# Mutating a minibinder against an ATP-cone protein

The target is an ATP-cone domain-containing protein from Katanobacteria, and the sequence used here may be just one domain of it.

Target sequence: MIIVKRKGHTEEYNPQKLYASVYAACLSAGESEEKAEEAAEAVTGQLTPWIREQEEVSSGAIARQAMAALTKRSPKAAFLYENHRDLS

The binding site is mostly helical, with aromatic and small side chains bordered by charged ones. Facing it is an 86-residue helical minibinder.

Starting binder sequence: QNRGDIKEERKKFKEMLSKLYEKFRKIAKKSKGKEEAIKILEKKQDTIAKTIVREFFDDDDEDDFIEFNLKALIKFLLKKLKKELK

A model of the two together, with the target as the first chain:
Amino acid sequence: MIIVKRKGHTEEYNPQKLYASVYAACLSAGESEEKAEEAAEAVTGQLTPWIREQEEVSSGAIARQAMAALTKRSPKAAFLYENHRDLS
Amino acid sequence: QNRGDIKEERKKFKEMLSKLYEKFRKIAKKSKGKEEAIKILEKKQDTIAKTIVREFFDDDDEDDFIEFNLKALIKFLLKKLKKELK
């Protein structure tokens, strides 16, 4: 499974990067370490099977799915996650 | 399916945080006081973030979302260290 970056580069899926991104977004939203850990585990666990089923997936699609999965746990973190990614 | 893969990612992430916090402590030990230590670490935030991206993710992509979010982690750890140093 290959992630297509916004600049057209490709890389292999690294669940550690997704985990870290979600964790940091939760901390930016003011969540405790415990809640950030729970959210990062839940989002990474939900998305990883879906990502691994794809031959190729855009970083934007992953970010959108991560935001959707995060919304129920931390709406503020989901908002920060979306706005960080959306640099047109 | 959220078994060993997720536990592995959590373990690796906690190791990264522990190593990062220990780097903060070493810099603080070299400083003349807590205020100087915090100033130095705040000044070096970008350098520390780049080091972590390279060391733990082996990634040269500077527009990676991870680097920006790592600054939030650094701010959190600085707040934690500030309380520890009293």
């Amino acid at each position: 499974m290959i992630i297509v970056k916004r600049k057209g580069h490709t890389e292999e899926y690294n669940p550690q990067k997704l985990y870290a991104s979600v964790y940091a977004a939760c901390l930016s939203a003011g969540e405790s370490e415990e809640k950030a850990e729970e959210a990062a585990e839940a989002v990474t666990g939900q998305l990883t099977p879906w990502i691994r089923e794809q031959e190729e997936v855009s970083s934007g699609a992953i970010a959108r799915q991560a935001m959707a999965a995060l919304t129920k746990r931390s709406p503020k973190a989901a908002f920060l996650y979306e706005n960080h990614r959306d640099l047109s | 399916q959220n078994r060993g893969d997720i536990k592995e990612e959590r373990k690796k992430f906690k190791e990264m945080l522990s190593k990062l916090y220990e780097k903060f402590r070493k810099i603080a030990k070299k400083s003349k006081g807590k205020e100087e230590a915090i100033k130095i670490l705040e000044k070096k935030q970008d350098t520390i973030a780049k080091t972590i991206v390279r060391e733990f993710f082996d990634d040269d992509d500077e527009d990676d979302f991870i680097e920006f979010n790592l600054k939030a982690l650094i701010k959190f750890l600085l707040k934690k260290l500030k309380k520890e140093l009293k």

All structures and effects described here are predictions from a structural model, plausible but untested by experiment. Every mutation is made in the binder, and each design is compared with the parent, the best design up to that point.

## Design 1: E55D

Problem: Binder E55, in helix 2, has no steady contact with the target. How does E55D affect the thermodynamic favourability of binding?

Solution: It is predicted to be unaffected, and the parent stays. D55 makes no lasting contact either, so shortening this acid probably matters little.

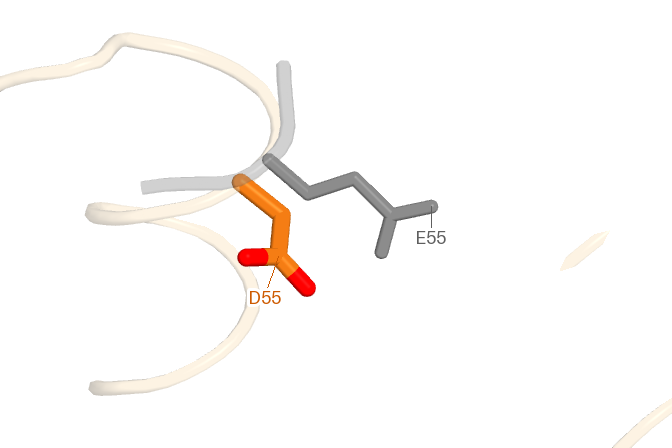
E55D, with no target residue near enough to draw; close-ups show the old side chain in gray, the new in orange and target residues in blue. Only one of the repeated predictions is pictured each time, with dashes for its possible hydrogen bonds; the text follows the consensus of the predictions, so the two can differ.

## Design 2: L17I

Problem: Binder L17, in helix 1, rests against target Y23. How does L17I change affinity?

Solution: It probably lowers it, by the prediction, so L17 stays. The variant has no reliable pose. Isoleucine branches closer to the backbone, which may suit both the helix and the tyrosine ring less well.

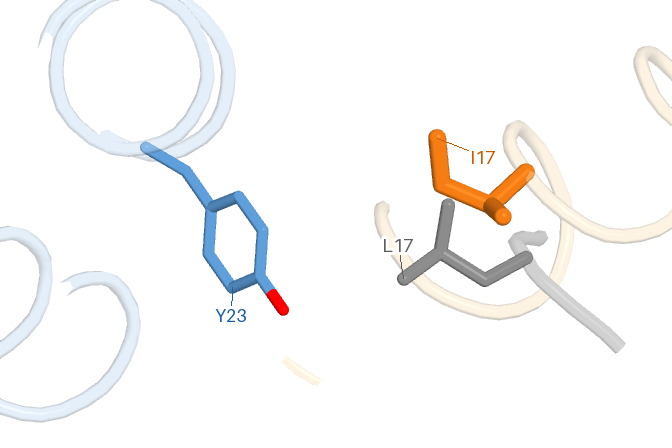
L17I beside target Y23.

## Design 3: F13Y and D63N

Problem: Binder F13, in helix 1, lies against target Y19, A20 and Y23, while D63, in a loop, forms a salt bridge with target K7. Would I regret ordering F13Y with D63N?

Solution: Probably; predicted binding gets far worse, and both are dropped. The model cannot place this binder with confidence. Burying a hydroxyl or losing the acid's charge could be responsible, but the pair does not tell us which.

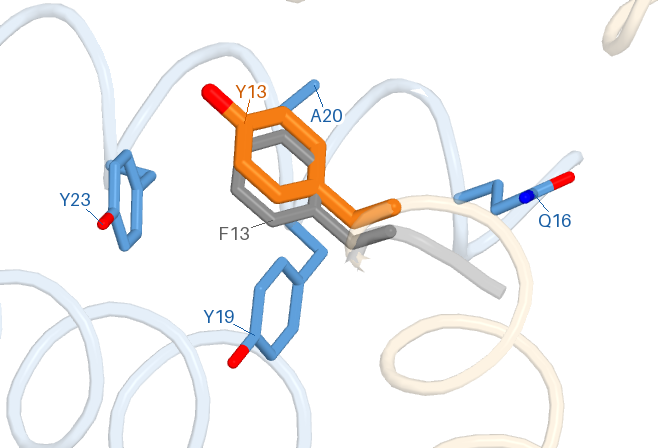
F13Y, laid onto the parent's pose, with target Q16, Y19, A20 and Y23.

## Design 4: F57A

Problem: Binder F57, in helix 2, covers target Q16 and K17. Tighter or looser binding after F57A?

Solution: Looser, the model predicts, so F57 remains. No dependable pose emerges. A methyl group presumably cannot replace the ring's broad contact with these long side chains.

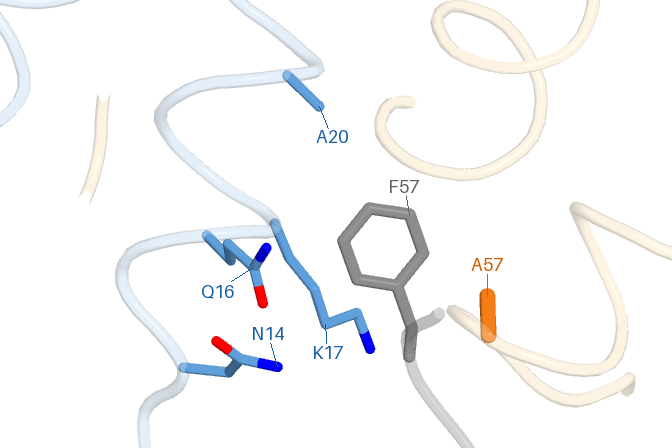
F57A, laid onto the parent's pose, with target N14, Q16, K17 and A20.

## Design 5: L17F and D63Y

Problem: Binder L17 touches target Y23, and binder D63 pairs with target K7. How do L17F and D63Y affect the favourability of binding?

Solution: It is predicted to go down, and neither is kept. The pose is uncertain. Either ring might crowd the interface, and D63Y also removes a charge, so the blame cannot be assigned.

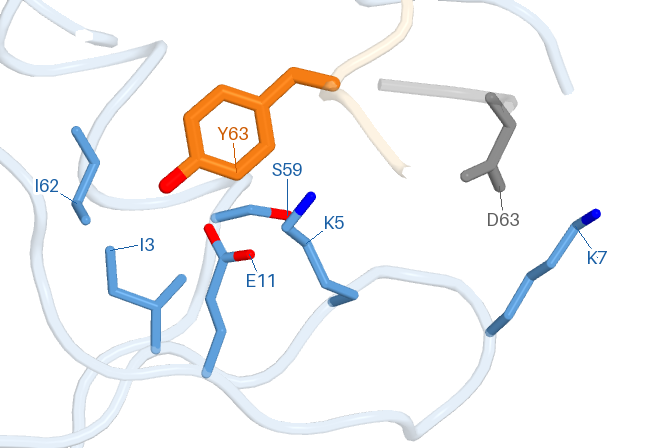
D63Y, laid onto the parent's pose, with target residues including K5, K7 and E11.

## Design 6: F57P

Problem: Binder F57 sits over target Q16 and K17. How does F57P change affinity?

Solution: Predicted affinity falls sharply, and the parent stays. There is no trustworthy pose. Proline removes the ring, as alanine does, and may also distort helix 2, which could explain the larger loss.

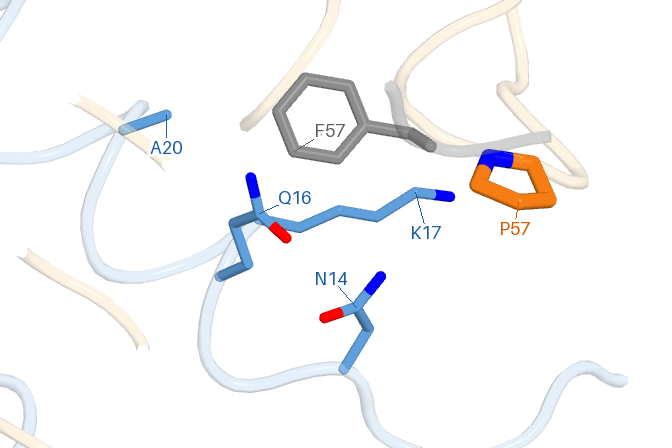
F57P with target N14, Q16, K17 and A20.

## Design 7: Q1E

Problem: Binder Q1, at the chain's tip, makes no lasting target contact. Is Q1E something I'd regret ordering?

Solution: Not really; predicted binding is essentially unchanged, though the mutation is not kept. E1 also finds no steady partner, so its charge probably contributes little.

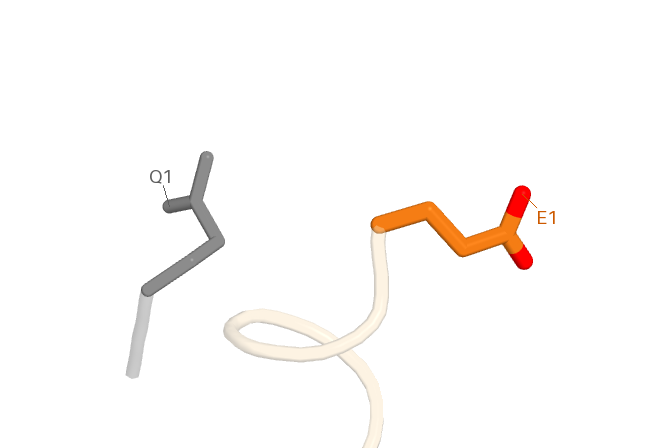
Q1E, with the parent laid onto the new pose and no target residue within drawing range.

## Design 8: E9Q and F68Y

Problem: Binder E9, in helix 1, touches target P15 and Q16 and hydrogen-bonds to the latter's backbone. Binder F68, in helix 3, leans on target H84. Tighter or looser after E9Q and F68Y?

Solution: Neither, really, in the model, so the parent stands. Q9 loses the backbone bond but reaches target Y19, while Y68 adds a hydrogen bond to target H84. These changes may offset each other, or each may be minor.

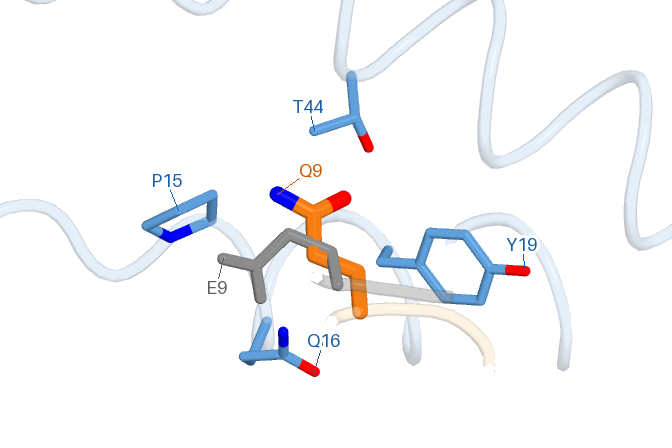
E9Q with target P15, Q16, Y19 and T44.

## Design 9: E9A

Problem: Binder E9 lies along target P15 and Q16, bonding to the Q16 backbone. How does E9A affect the favourability of binding?

Solution: It is predicted to go up, and this design becomes the parent. A9 nestles against target Q16 and Y19. Binder K12 gains a hydrogen bond to target Q16, and binder F13 reaches target A24 and L27, although some contacts elsewhere lapse. A small, helix-friendly residue may let helix 1 settle better than glutamate or the similarly long glutamine does.

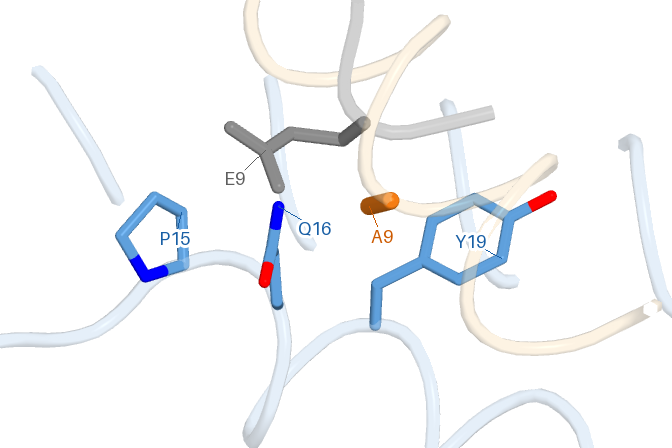
E9A with target P15, Q16 and Y19.

## Design 10: F65D

Problem: In this parent, binder F65, in helix 3, touches target S59, A63 and H84. How does F65D change affinity?

Solution: It probably leaves predicted affinity unchanged, and F65 stays. D65 trades those contacts for a salt bridge with target R6, which may compensate for the missing ring.

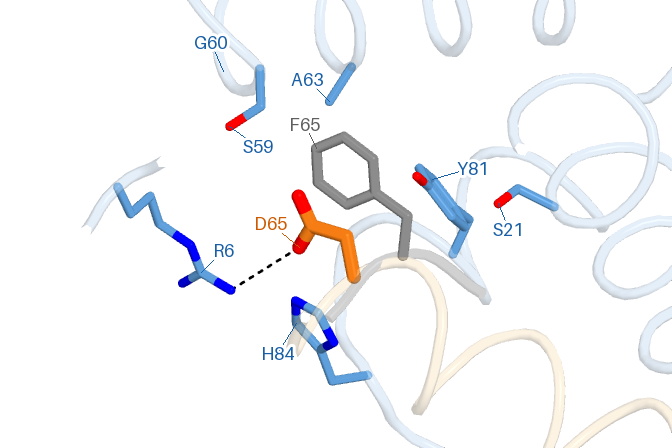
F65D with target residues including R6, S59, A63 and H84.

## Design 11: K7Q and E22P

Problem: Binder K7 and E22, both in helix 1, have no steady target contacts. Would I regret ordering K7Q with E22P?

Solution: Probably; predicted binding gets worse, and both are discarded. Neither new residue engages the target, yet the pose shifts and binder F13 loses target A24 and L27. A proline disrupting the helix is the natural suspect, though it is not tested alone.

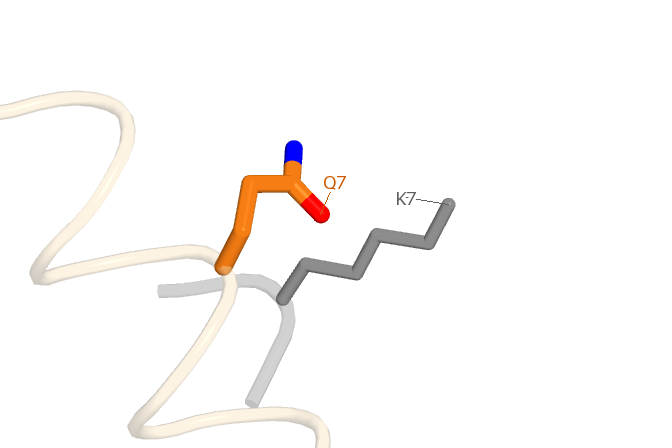
K7Q, with no target residue close enough to show.

## Design 12: K12R

Problem: Binder K12, in helix 1, touches and hydrogen-bonds to target Q16. Tighter or looser after K12R?

Solution: Neither is predicted, so K12 stays. R12 still meets target Q16 but lacks the hydrogen bond, suggesting that this bond is worth little.

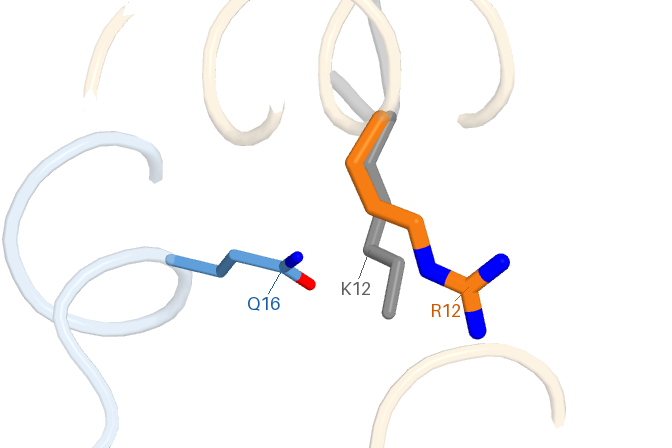
K12R beside target Q16.

## Design 13: F65P and N69Y

Problem: In binder helix 3, F65 meets target S59, A63 and H84, and N69 meets target A25. How do F65P and N69Y affect the favourability of binding?

Solution: The computed favourability is about the same, and neither is retained. P65 keeps only target H84. Y69 spreads across target A24, A25, L80, Y81 and H84, hydrogen-bonding to the backbone of L80 and Y81. One ring may be standing in for the other.

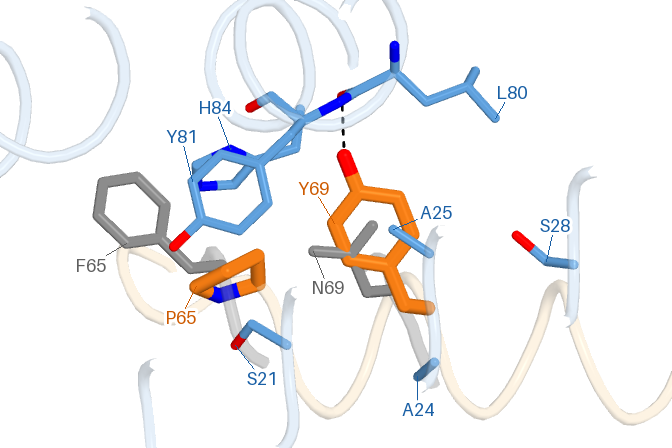
N69Y and F65P with target residues including A24, A25, L80, Y81 and H84.

## Design 14: R10I and N69S

Problem: Binder R10, in helix 1, touches target Y19 and E37 and forms a salt bridge with target E41. Binder N69 touches target A25. How do R10I and N69S change affinity?

Solution: They probably raise it, by the prediction, and both enter the parent. I10 lies against target Y19 and E41, and S69 against target S21. The pose shifts, bringing binder I6 to target T48 and binder L17 to target Y23. Smaller side chains may allow a fit that outweighs the lost salt bridge, but neither mutation can be credited alone.

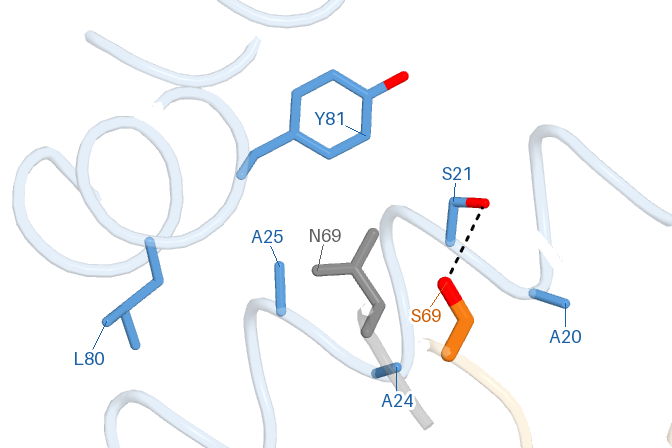
N69S with target residues including S21, A24 and A25.

## Design 15: F13Q

Problem: Binder F13 now rests on target Y19 and A20. Is F13Q something I'd regret ordering?

Solution: Probably; modelled binding weakens, so F13 stays. Q13 touches the same residues, but a polar amide likely suits this nonpolar patch less well than a phenyl ring. Binder K14 also loses its salt bridge with target E37.

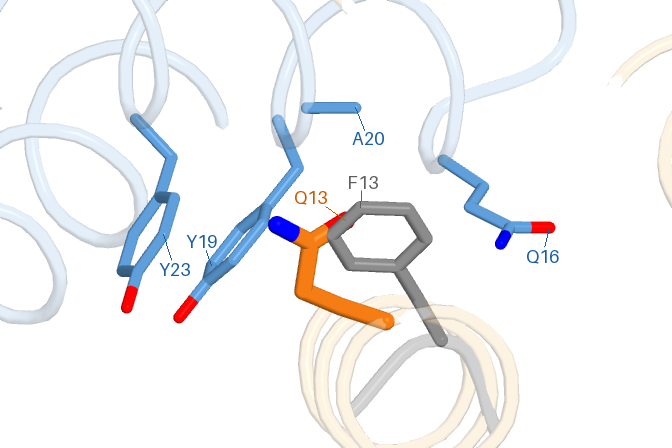
F13Q with target Q16, Y19, A20 and Y23.

## Design 16: I6A and F68D

Problem: Binder I6, in helix 1, contacts target T48, and binder F68 contacts target H84. Tighter or looser after I6A and F68D?

Solution: Neither, really, as predicted, and the parent is retained. In a shifted pose, A6 only grazes target Q16, while D68 meets target Y81 and forms a salt bridge with target R85. The new charge pair may balance the lost packing.

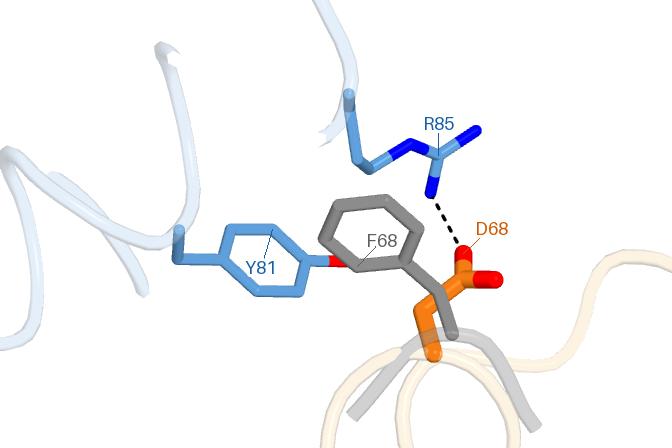
F68D with target Y81 and R85, the parent laid onto the new pose.

## Design 17: D63E and A72W

Problem: Binder D63 has no steady target contact in this parent, and binder A72, in helix 3, brushes target A24 and S28. How do D63E and A72W affect the favourability of binding?

Solution: It is expected to go down, and both are dropped. E63 just reaches target K7, and W72 presses on target S28. Binder D5 loses its salt bridge with target R52, and binder I10 loses target E41. The bulky tryptophan may nudge the binder aside, though D63E could also contribute.

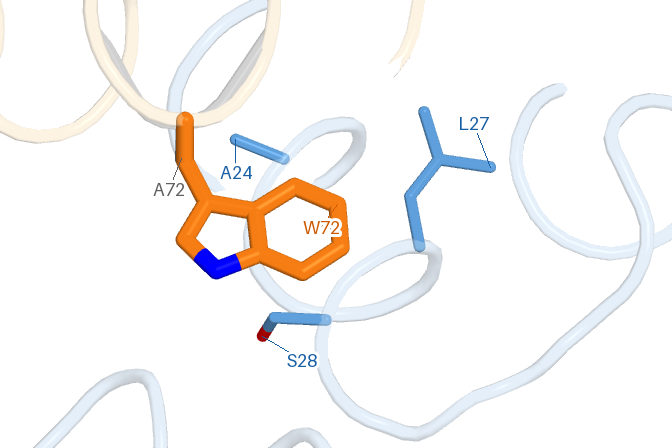
A72W with target A24, L27 and S28.

## Design 18: F68N

Problem: Binder F68 leans on target H84. How does F68N change affinity?

Solution: It probably raises predicted affinity, making this the new parent. N68 keeps the contact and adds a hydrogen bond to the backbone of target H84. Since Y68 also bonds to that residue without a net gain in its design, the benefit may depend on a short amide reaching the backbone.

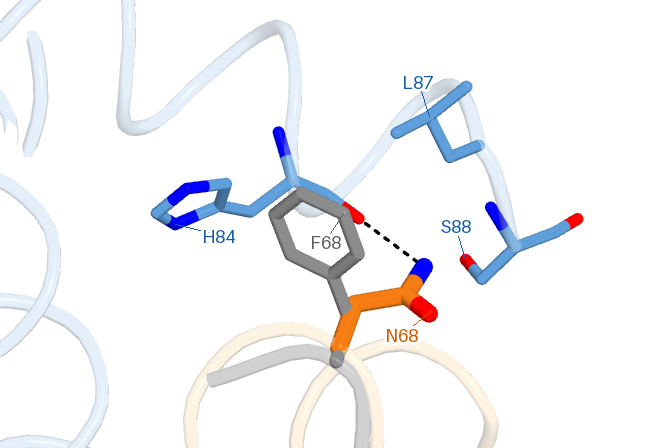
F68N with target H84, L87 and S88.

## Design 19: R3N

Problem: Binder R3, early in helix 1, has no lasting target contact. Would I regret ordering R3N?

Solution: Not really; predicted binding holds level, and R3 stays. N3 does not engage the target either, so this position seems to matter little.

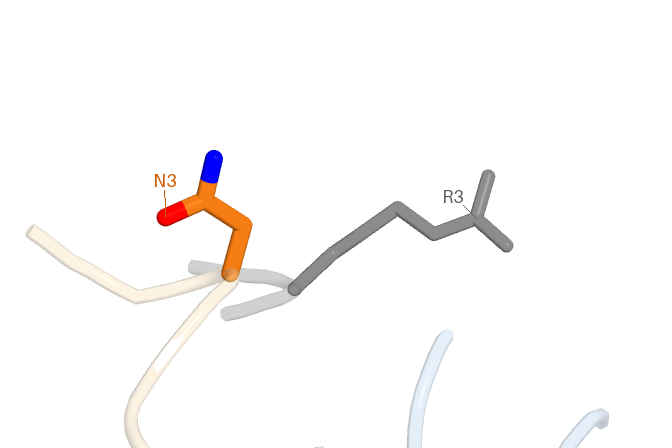
R3N, with no target residue near enough to draw.

## The resulting binder

The best design is Design 18, carrying E9A, R10I, F68N and N69S. It is predicted to bind far better than the start, with a confidently modelled interface.

Final binder sequence: QNRGDIKEAIKKFKEMLSKLYEKFRKIAKKSKGKEEAIKILEKKQDTIAKTIVREFFDDDDEDDFIENSLKALIKFLLKKLKKELK

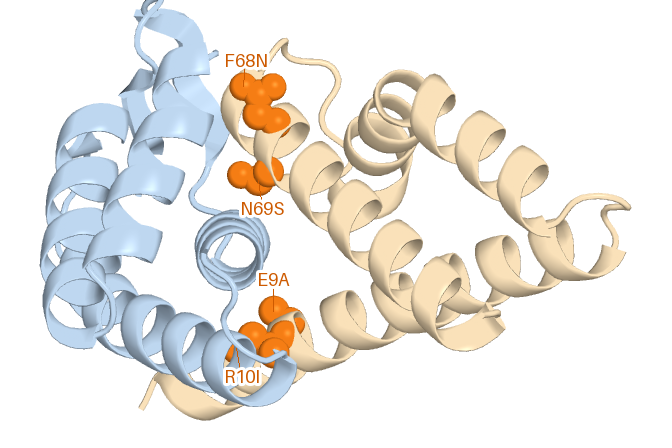
The final complex, with the target pale blue, the binder pale orange and side chains that differ from the start as orange spheres.

## What this target wants

The predictions favor a nonpolar core against the target helix running from Q16 to Y23. Binder F13 covers target Y19 and A20, binder L17 meets target Y23, and binder F57 covers target Q16 and K17. Each does better than the replacements tried alone, so keep phenylalanine at 13 and 57 and leucine at 17.

Around that core, the model favors compact side chains: alanine at binder position 9, isoleucine at 10 together with serine at 69, and asparagine at 68 to reach the backbone of target H84. Binder position 65 appears more tolerant.

Charge pairs line the edges of the final model, with binder D59 and D63 near target K17, binder D5 at target R52, and binder K14 and K80 at target E37 and E33. Their individual worth is untested, although every design that changes binder D63 alongside another residue fares worse.

The predictions argue against small or polar replacements in the core and, less certainly, against proline within helices 1 and 2 or tryptophan at binder position 72. Swaps at binder positions 1, 3 and 55, which lack steady target contacts, offer no predicted gain.